Mutational analysis of an antibody Fv against 3-dehydroquinate dehydratase

The target was a bacterial 3-dehydroquinate dehydratase: MADIAVIHGPNLNMLGKREPEIYGAMEFDQLNEAIRRMGEQLGHNVQIFQSNHEGAIVDYIQGLSGKSNAIVINPGAFTHTSIAIRDALLAVGIPVIEVHMSNIHKREKFRTKSYICDIALGSIIGFGAQSYLLALAALSGVLGGQKQ

The starting Fv, numbered sequentially along each chain, was: VH: DVQLQESGPSLVKPSQTLSLTCSVTGDSITSNLQSWIRKFPGNRLEYMGYVLSERFINYNPSLKSRISITRDTSKNQYYLDLNSVTTEDTATYYCANDLFAYWGQGTLVTVSA VL: DIVLTQSPATLSVTPGNSVSLSCRASQSVYFFLHWYQQKSHESPRLLIKYAKERLSGIPSRFSGSGSGTDFTLSINSVETEDFGMYFCQQLGSIHPTFGGGTKLEIK

Co-folded model of the target and the binder:
Amino acid sequence: MADIAVIHGPNLNMLGKREPEIYGAMEFDQLNEAIRRMGEQLGHNVQIFQSNHEGAIVDYIQGLSGKSNAIVINPGAFTHTSIAIRDALLAVGIPVIEVHMSNIHKREKFRTKSYICDIALGSIIGFGAQSYLLALAALSGVLGGQKQ
Amino acid sequence: DVQLQESGPSLVKPSQTLSLTCSVTGDSITSNLQSWIRKFPGNRLEYMGYVLSERFINYNPSLKSRISITRDTSKNQYYLDLNSVTTEDTATYYCANDLFAYWGQGTLVTVSA
Amino acid sequence: DIVLTQSPATLSVTPGNSVSLSCRASQSVYFFLHWYQQKSHESPRLLIKYAKERLSGIPSRFSGSGSGTDFTLSINSVETEDFGMYFCQQLGSIHPTFGGGTKLEIK
């Protein structure tokens, strides 16, 4: 059993606001329930944190030291700007998988830079909510196959 | 346009290793999830496994002792090895990427007794 | 593994009529359910992802609904090009699984 922290960055709490788009039907709570259930199926304990505030994300990451075995993070817009989050992840030394629901490399030019991707074990990008589930599944292989 | 093409032997003897190649054009395999699926006689589809990177590999537990999925990013190819085959492994084998959005044409592999 | 049960196994329909295909999961897969069409001698083609999100290029006569354990693919006013096999697939667990398929054939 591993302790996994799932971190959602800015605006992810707005997922599933009543919108005319079919794509917006999924609610943030439904996503998080699916994430928790995947963790249970894998035999892991999952904690979920969301914030729109860079400093709160930094503080949360620091608090994971000695408590979490892995991090799944969707930094949202902070992907492209936050050295602070990057440095917090480096400081705790916990294995990290970066996720994005949309394919950020097919968007605006400024969305192609990630301050997280080079320090993460890998990135899972553009698979919608599935990006989180794939990351959890990937961690089972990584944590089971790595020397600790 | 993303295109995938399976290649390899169409006939394999029991106890041997089935080895297939998926060649991908129109997109890089380093930015996508690469998977193998097979369809048995009688139309049953079975997920076999995927690779996202050297460190992110997932296999169907029913195959875990026999399956290996690898890739060569310089050739934009990925591979399936299935060890110790039996006649029950006779199927059409597909490679697929992007969460099963793009599929190859499939290749029938017969394991003959 | 999560078992997906598709019904009916075969559905005969006259072109112009509407049909519904059922997929039931042995456990909740939330909205992580996809629908595929496979015509004879062709590869599977993704129609609907996440239960109800139609892919670009898929005719509007196709729609998906449901969540959790019960899902439906609807085809309004079936056309002759729609005949073939239809599969559901779940991605809500660690190991993707497929349903046994429904064959849509001309009556």

All structures and binding outcomes were predicted, not measured.

The first candidate, light G92L, likely left binding about unchanged. Glycine had only grazed target M38 and L133, whereas leucine rested against target A34 and R37. However, light Y30 lost target A34 and light I94 lost target M38, suggesting that packing was merely redistributed. The starting design remained the baseline.

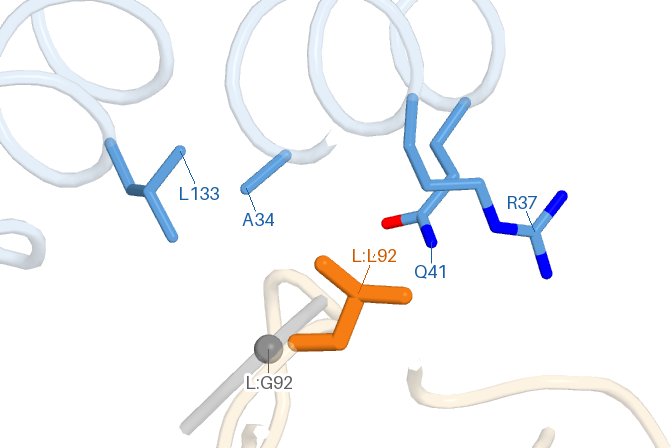
Light G92L near target A34, R37, Q41 and L133, with the old residue gray, the new one orange and target residues blue. Here and below, any dashes link polar atoms that lie close in one sampled model; the text goes by what most predictions agree on, which may be fewer bonds.

Heavy D98N/light F32K presumably made the binder far inferior to the baseline and was discarded. Light F32 had packed against target A129, Q130 and L133, while heavy D98 had skimmed target F127. The variant could not be placed reliably. Burying a charged lysine may have been costly, although neither mutation was tested alone.

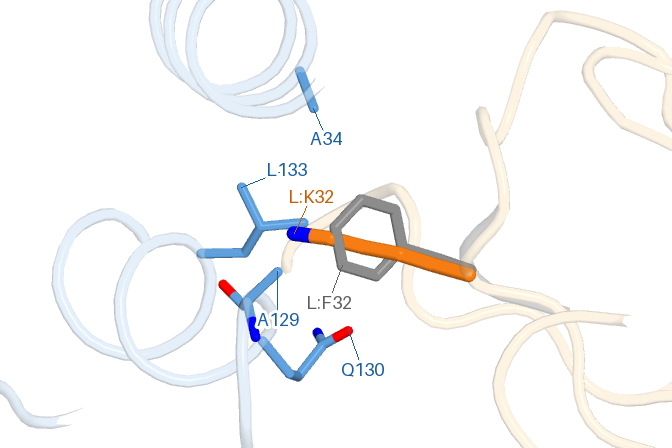
Light F32K, overlaid on the baseline pose, near target A34, A129, Q130 and L133.

Modeling suggested that, with heavy L99F/light E53F, the binder lost much of its affinity, and the pair was dropped. Heavy L99 had lain against target F127 and Q130, whereas light E53 had no consistent partner. No dependable complex emerged, so crowding by the larger ring at heavy 99 remained a conjecture.

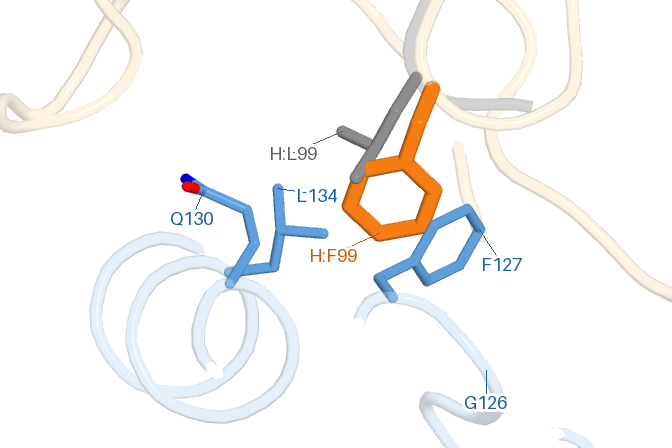
Heavy L99F, overlaid on the baseline pose, near target G126, F127, Q130 and L134.

After heavy D98N/light F31I, predicted affinity was higher, and this candidate became the baseline. Heavy N98 packed against target F127, which aspartate had only brushed. Light I31 kept target M26 but gave up A129, and the light S28 backbone gained a hydrogen bond to target R37. A neutral amide may suit an aromatic neighbor better than a charge does, but either mutation could have been responsible.

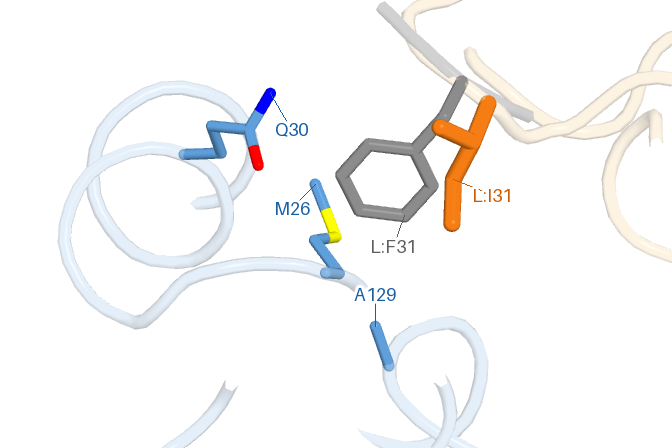
Light F31I near target M26, Q30 and A129.

In the light Y30F/S93I variant, modeled binding was weaker than in the baseline, which was retained. Like tyrosine, light F30 contacted target M26, E33, A34 and R37. Light I93 replaced a marginal serine and reached target M38, Q130, L133 and L134. The binder shifted, however, and heavy F56 traded target I97, L121 and V142 for A137, perhaps sacrificing more hydrophobic packing than was gained.

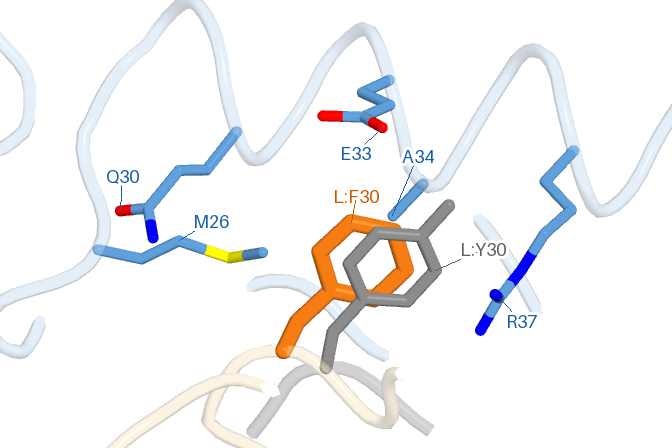
Light Y30F near target M26, Q30, E33, A34 and R37.

The computed effect of light E53D/H95T on binding was favorable, and both mutations were carried forward. Light E53 had grazed target G24, but neither the old histidine nor the new residues held a stable target contact. Elsewhere, heavy F56 gained target I124, and light L91 lost its packing against target Q130. These contacts did not readily explain the improvement.

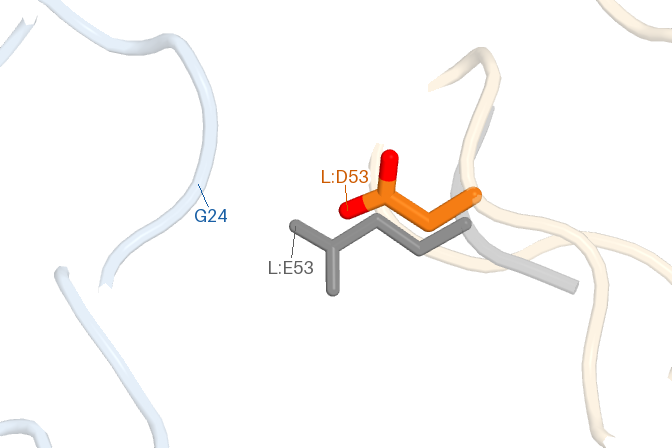
Light E53D near target G24.

Heavy L52Y/light I31L likely worsened binding and was not kept. Heavy Y52 retained leucine's contact with target I124, added F127 and hydrogen-bonded to the target S123 backbone. Light L31, like isoleucine, lay against target M26. Further hydrogen bonds appeared elsewhere, so the contacts left the decline unexplained.

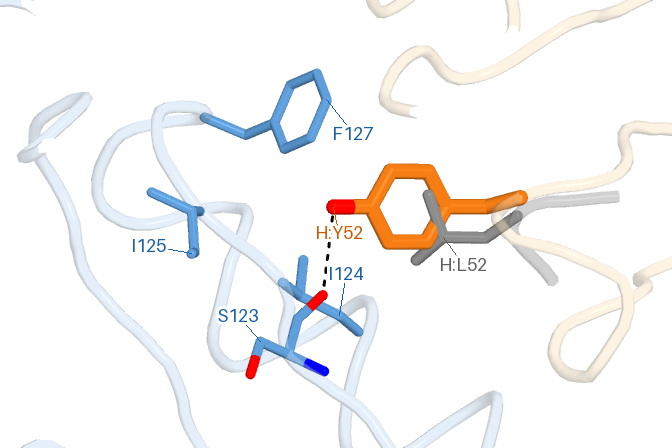
Heavy L52Y near target S123, I124, I125 and F127.

Retested on the updated baseline, light G92L presumably made the binder inferior, so glycine stayed. Leucine again packed against target A34 and R37, where glycine had only skimmed R37 and L133. Despite gains elsewhere, light Y30 lost target A34, light F32 lost target Q130 and heavy F56 lost target V142. In both backgrounds, the added bulk seemed to compete with neighboring residues.

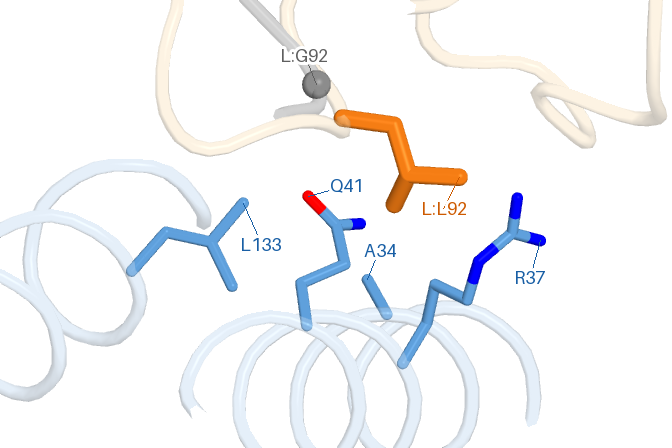
Light G92L near target A34, R37, Q41 and L133.

Modeling indicated that, with light Y30V, the binder gained affinity, and this mutation joined the baseline. Tyrosine had spanned target M26, E33, A34 and R37, while valine sat against Q30, E33 and A34. Heavy L33 and L52 both gained target F127, although light S28 exchanged its hydrogen bond to target R37 for packing. A compact side chain against this helix may have let the Fv settle more favorably.

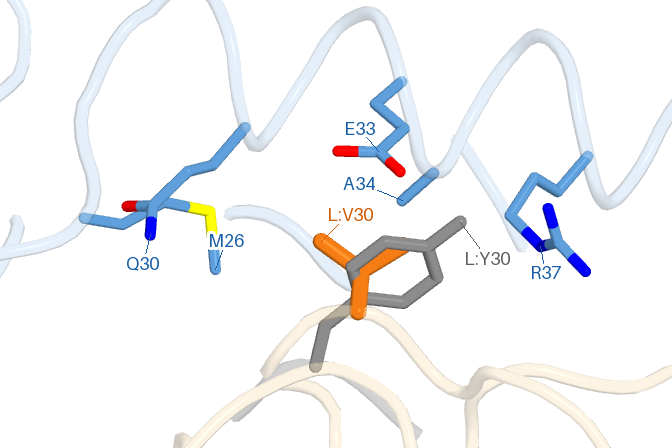
Light Y30V near target M26, Q30, E33, A34 and R37.

After heavy S31E, expected affinity was about the same, and the baseline stood. Serine and glutamate both made only glancing contact with target F127, suggesting a peripheral position where a charge could remain solvated.

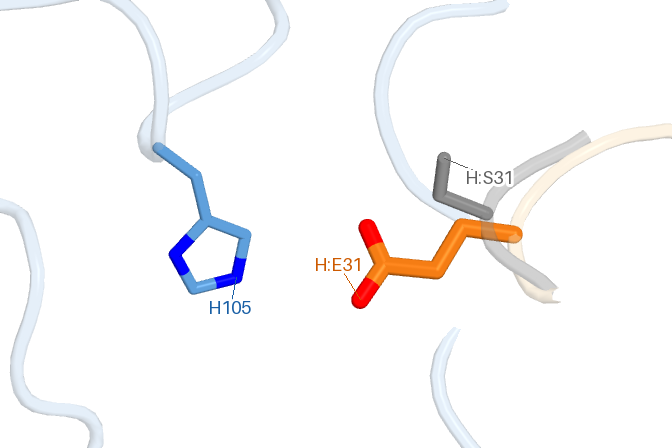
Heavy S31E near target H105.

In the heavy N32D/light I94L variant, predicted binding was about as strong as in the baseline, and neither mutation was adopted. Heavy 32 stayed at the fringe of target F127. Both isomers at light 94 packed against target L42 and A137 and made a backbone hydrogen bond to target Q41, consistent with a conservative exchange.

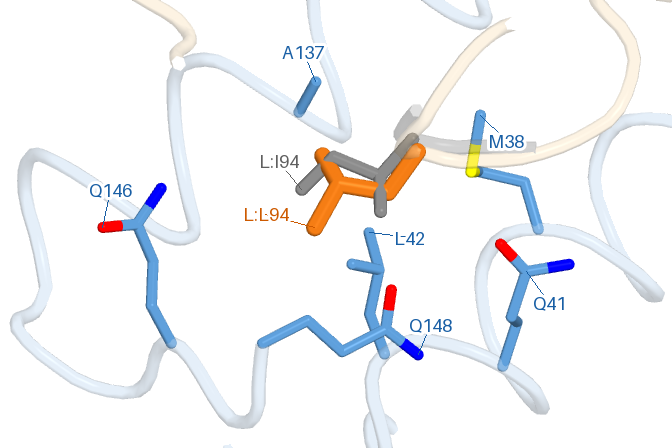
Light I94L near target M38, Q41, L42 and A137.

The computed effect of heavy L33R on binding was strongly unfavorable, and leucine was retained. It had packed against target F127 and L134, whereas the arginine variant yielded no trustworthy binding geometry. This hydrophobic patch probably could not compensate for stripping water from a long, charged side chain.

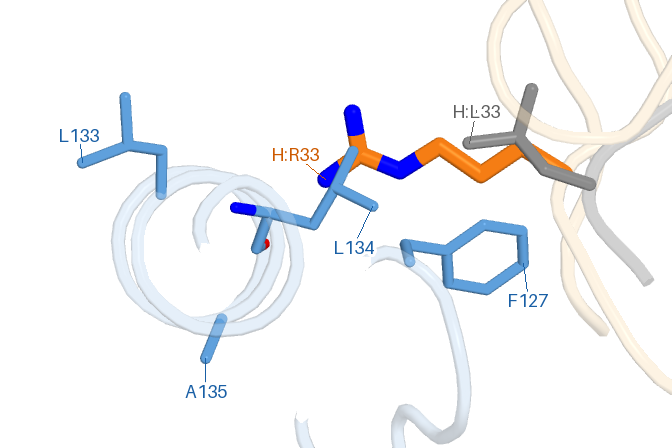
Heavy L33R, overlaid on the baseline pose, near target F127, L133, L134 and A135.

Light V30L/I31Y likely made binding much worse and was rejected. Light L30 kept target E33 and A34 but exchanged Q30 for R37, while light Y31 retained target M26 and Q30. Light S28 lost target R37, and light Y50 lost both target M26 and its hydrogen bond to the Q130 backbone. Enlarging adjacent side chains together may have displaced these neighbors.

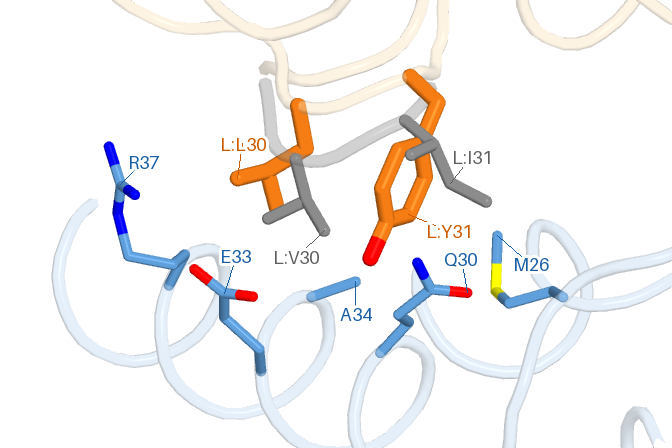
Light V30L/I31Y near target M26, Q30, E33, A34 and R37.

Heavy N98H/light Y50A presumably left the binder inferior to the baseline and was set aside. Light Y50 had packed against target M26 and A129 and hydrogen-bonded to the backbone of target F127 and Q130. Heavy N98 by then only brushed target F127. Neither replacement engaged the target consistently. Losing the tyrosine was the more plausible cause, though it was not isolated.

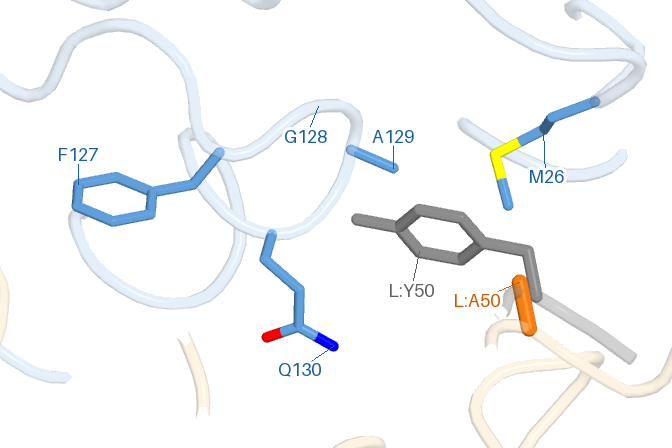
Light Y50A near target M26, F127, G128, A129 and Q130.

Modeling suggested that, with light F32A/S93K, affinity fell sharply, so the baseline was unchanged. Light F32 had bridged target M26, A34, A129, Q130 and L133, while light S93 had lightly touched target M38 and Q41. No reliable arrangement was found for the variant. Removing the ring, adding a charge near hydrophobic residues, or both could have accounted for the loss.

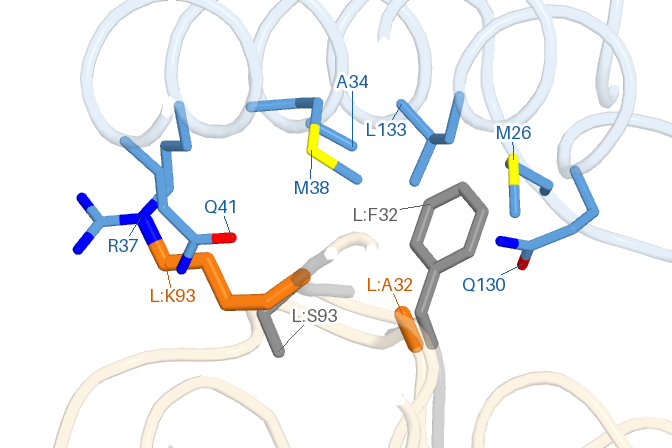
Light F32A/S93K, overlaid on the baseline pose, near target M26, A34, M38, Q41, Q130 and L133.

The best design combined heavy D98N with light Y30V/F31I/E53D/H95T and was predicted to bind far better than the starting Fv, through a confidently modeled interface: VH: DVQLQESGPSLVKPSQTLSLTCSVTGDSITSNLQSWIRKFPGNRLEYMGYVLSERFINYNPSLKSRISITRDTSKNQYYLDLNSVTTEDTATYYCANNLFAYWGQGTLVTVSA VL: DIVLTQSPATLSVTPGNSVSLSCRASQSVVIFLHWYQQKSHESPRLLIKYAKDRLSGIPSRFSGSGSGTDFTLSINSVETEDFGMYFCQQLGSITPTFGGGTKLEIK

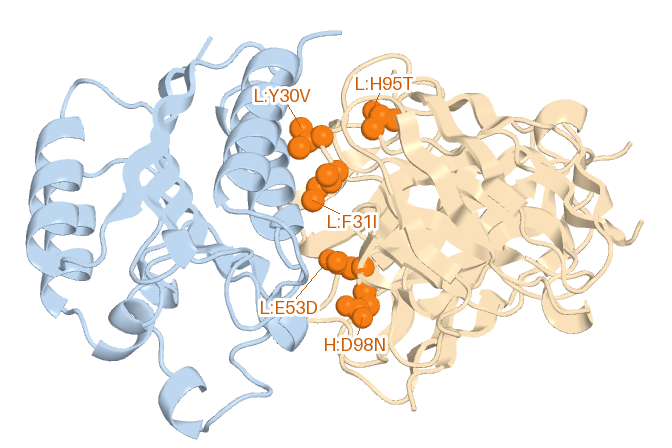
The final complex, with the target pale blue, the binder pale orange and the mutated side chains as orange spheres.

Overall, the predictions favored a largely hydrophobic interface with several backbone hydrogen bonds. Leucines at heavy 33, 52 and 99 surrounded target F127, while the aromatic heavy Y50 covered target L134 and heavy F56 covered target I97, I124 and A138. Light F32 and Y50 supplied rings against target M26 and A129, with the tyrosine also bonding to the target backbone. The light L91 backbone held target Q130, and either isoleucine or leucine at light 94 suited target L42 and A137.

The predictions also favored a compact valine at light 30 and glycine at light 92, along with the pairs heavy N98/light I31 and light D53/T95. They disfavored arginine at heavy 33 and joint enlargement of light 30 and 31. On the evidence of paired mutations only, they also argued against removing the rings at light 32 and 50, introducing rings at heavy 52 or 99, and enlarging light 93.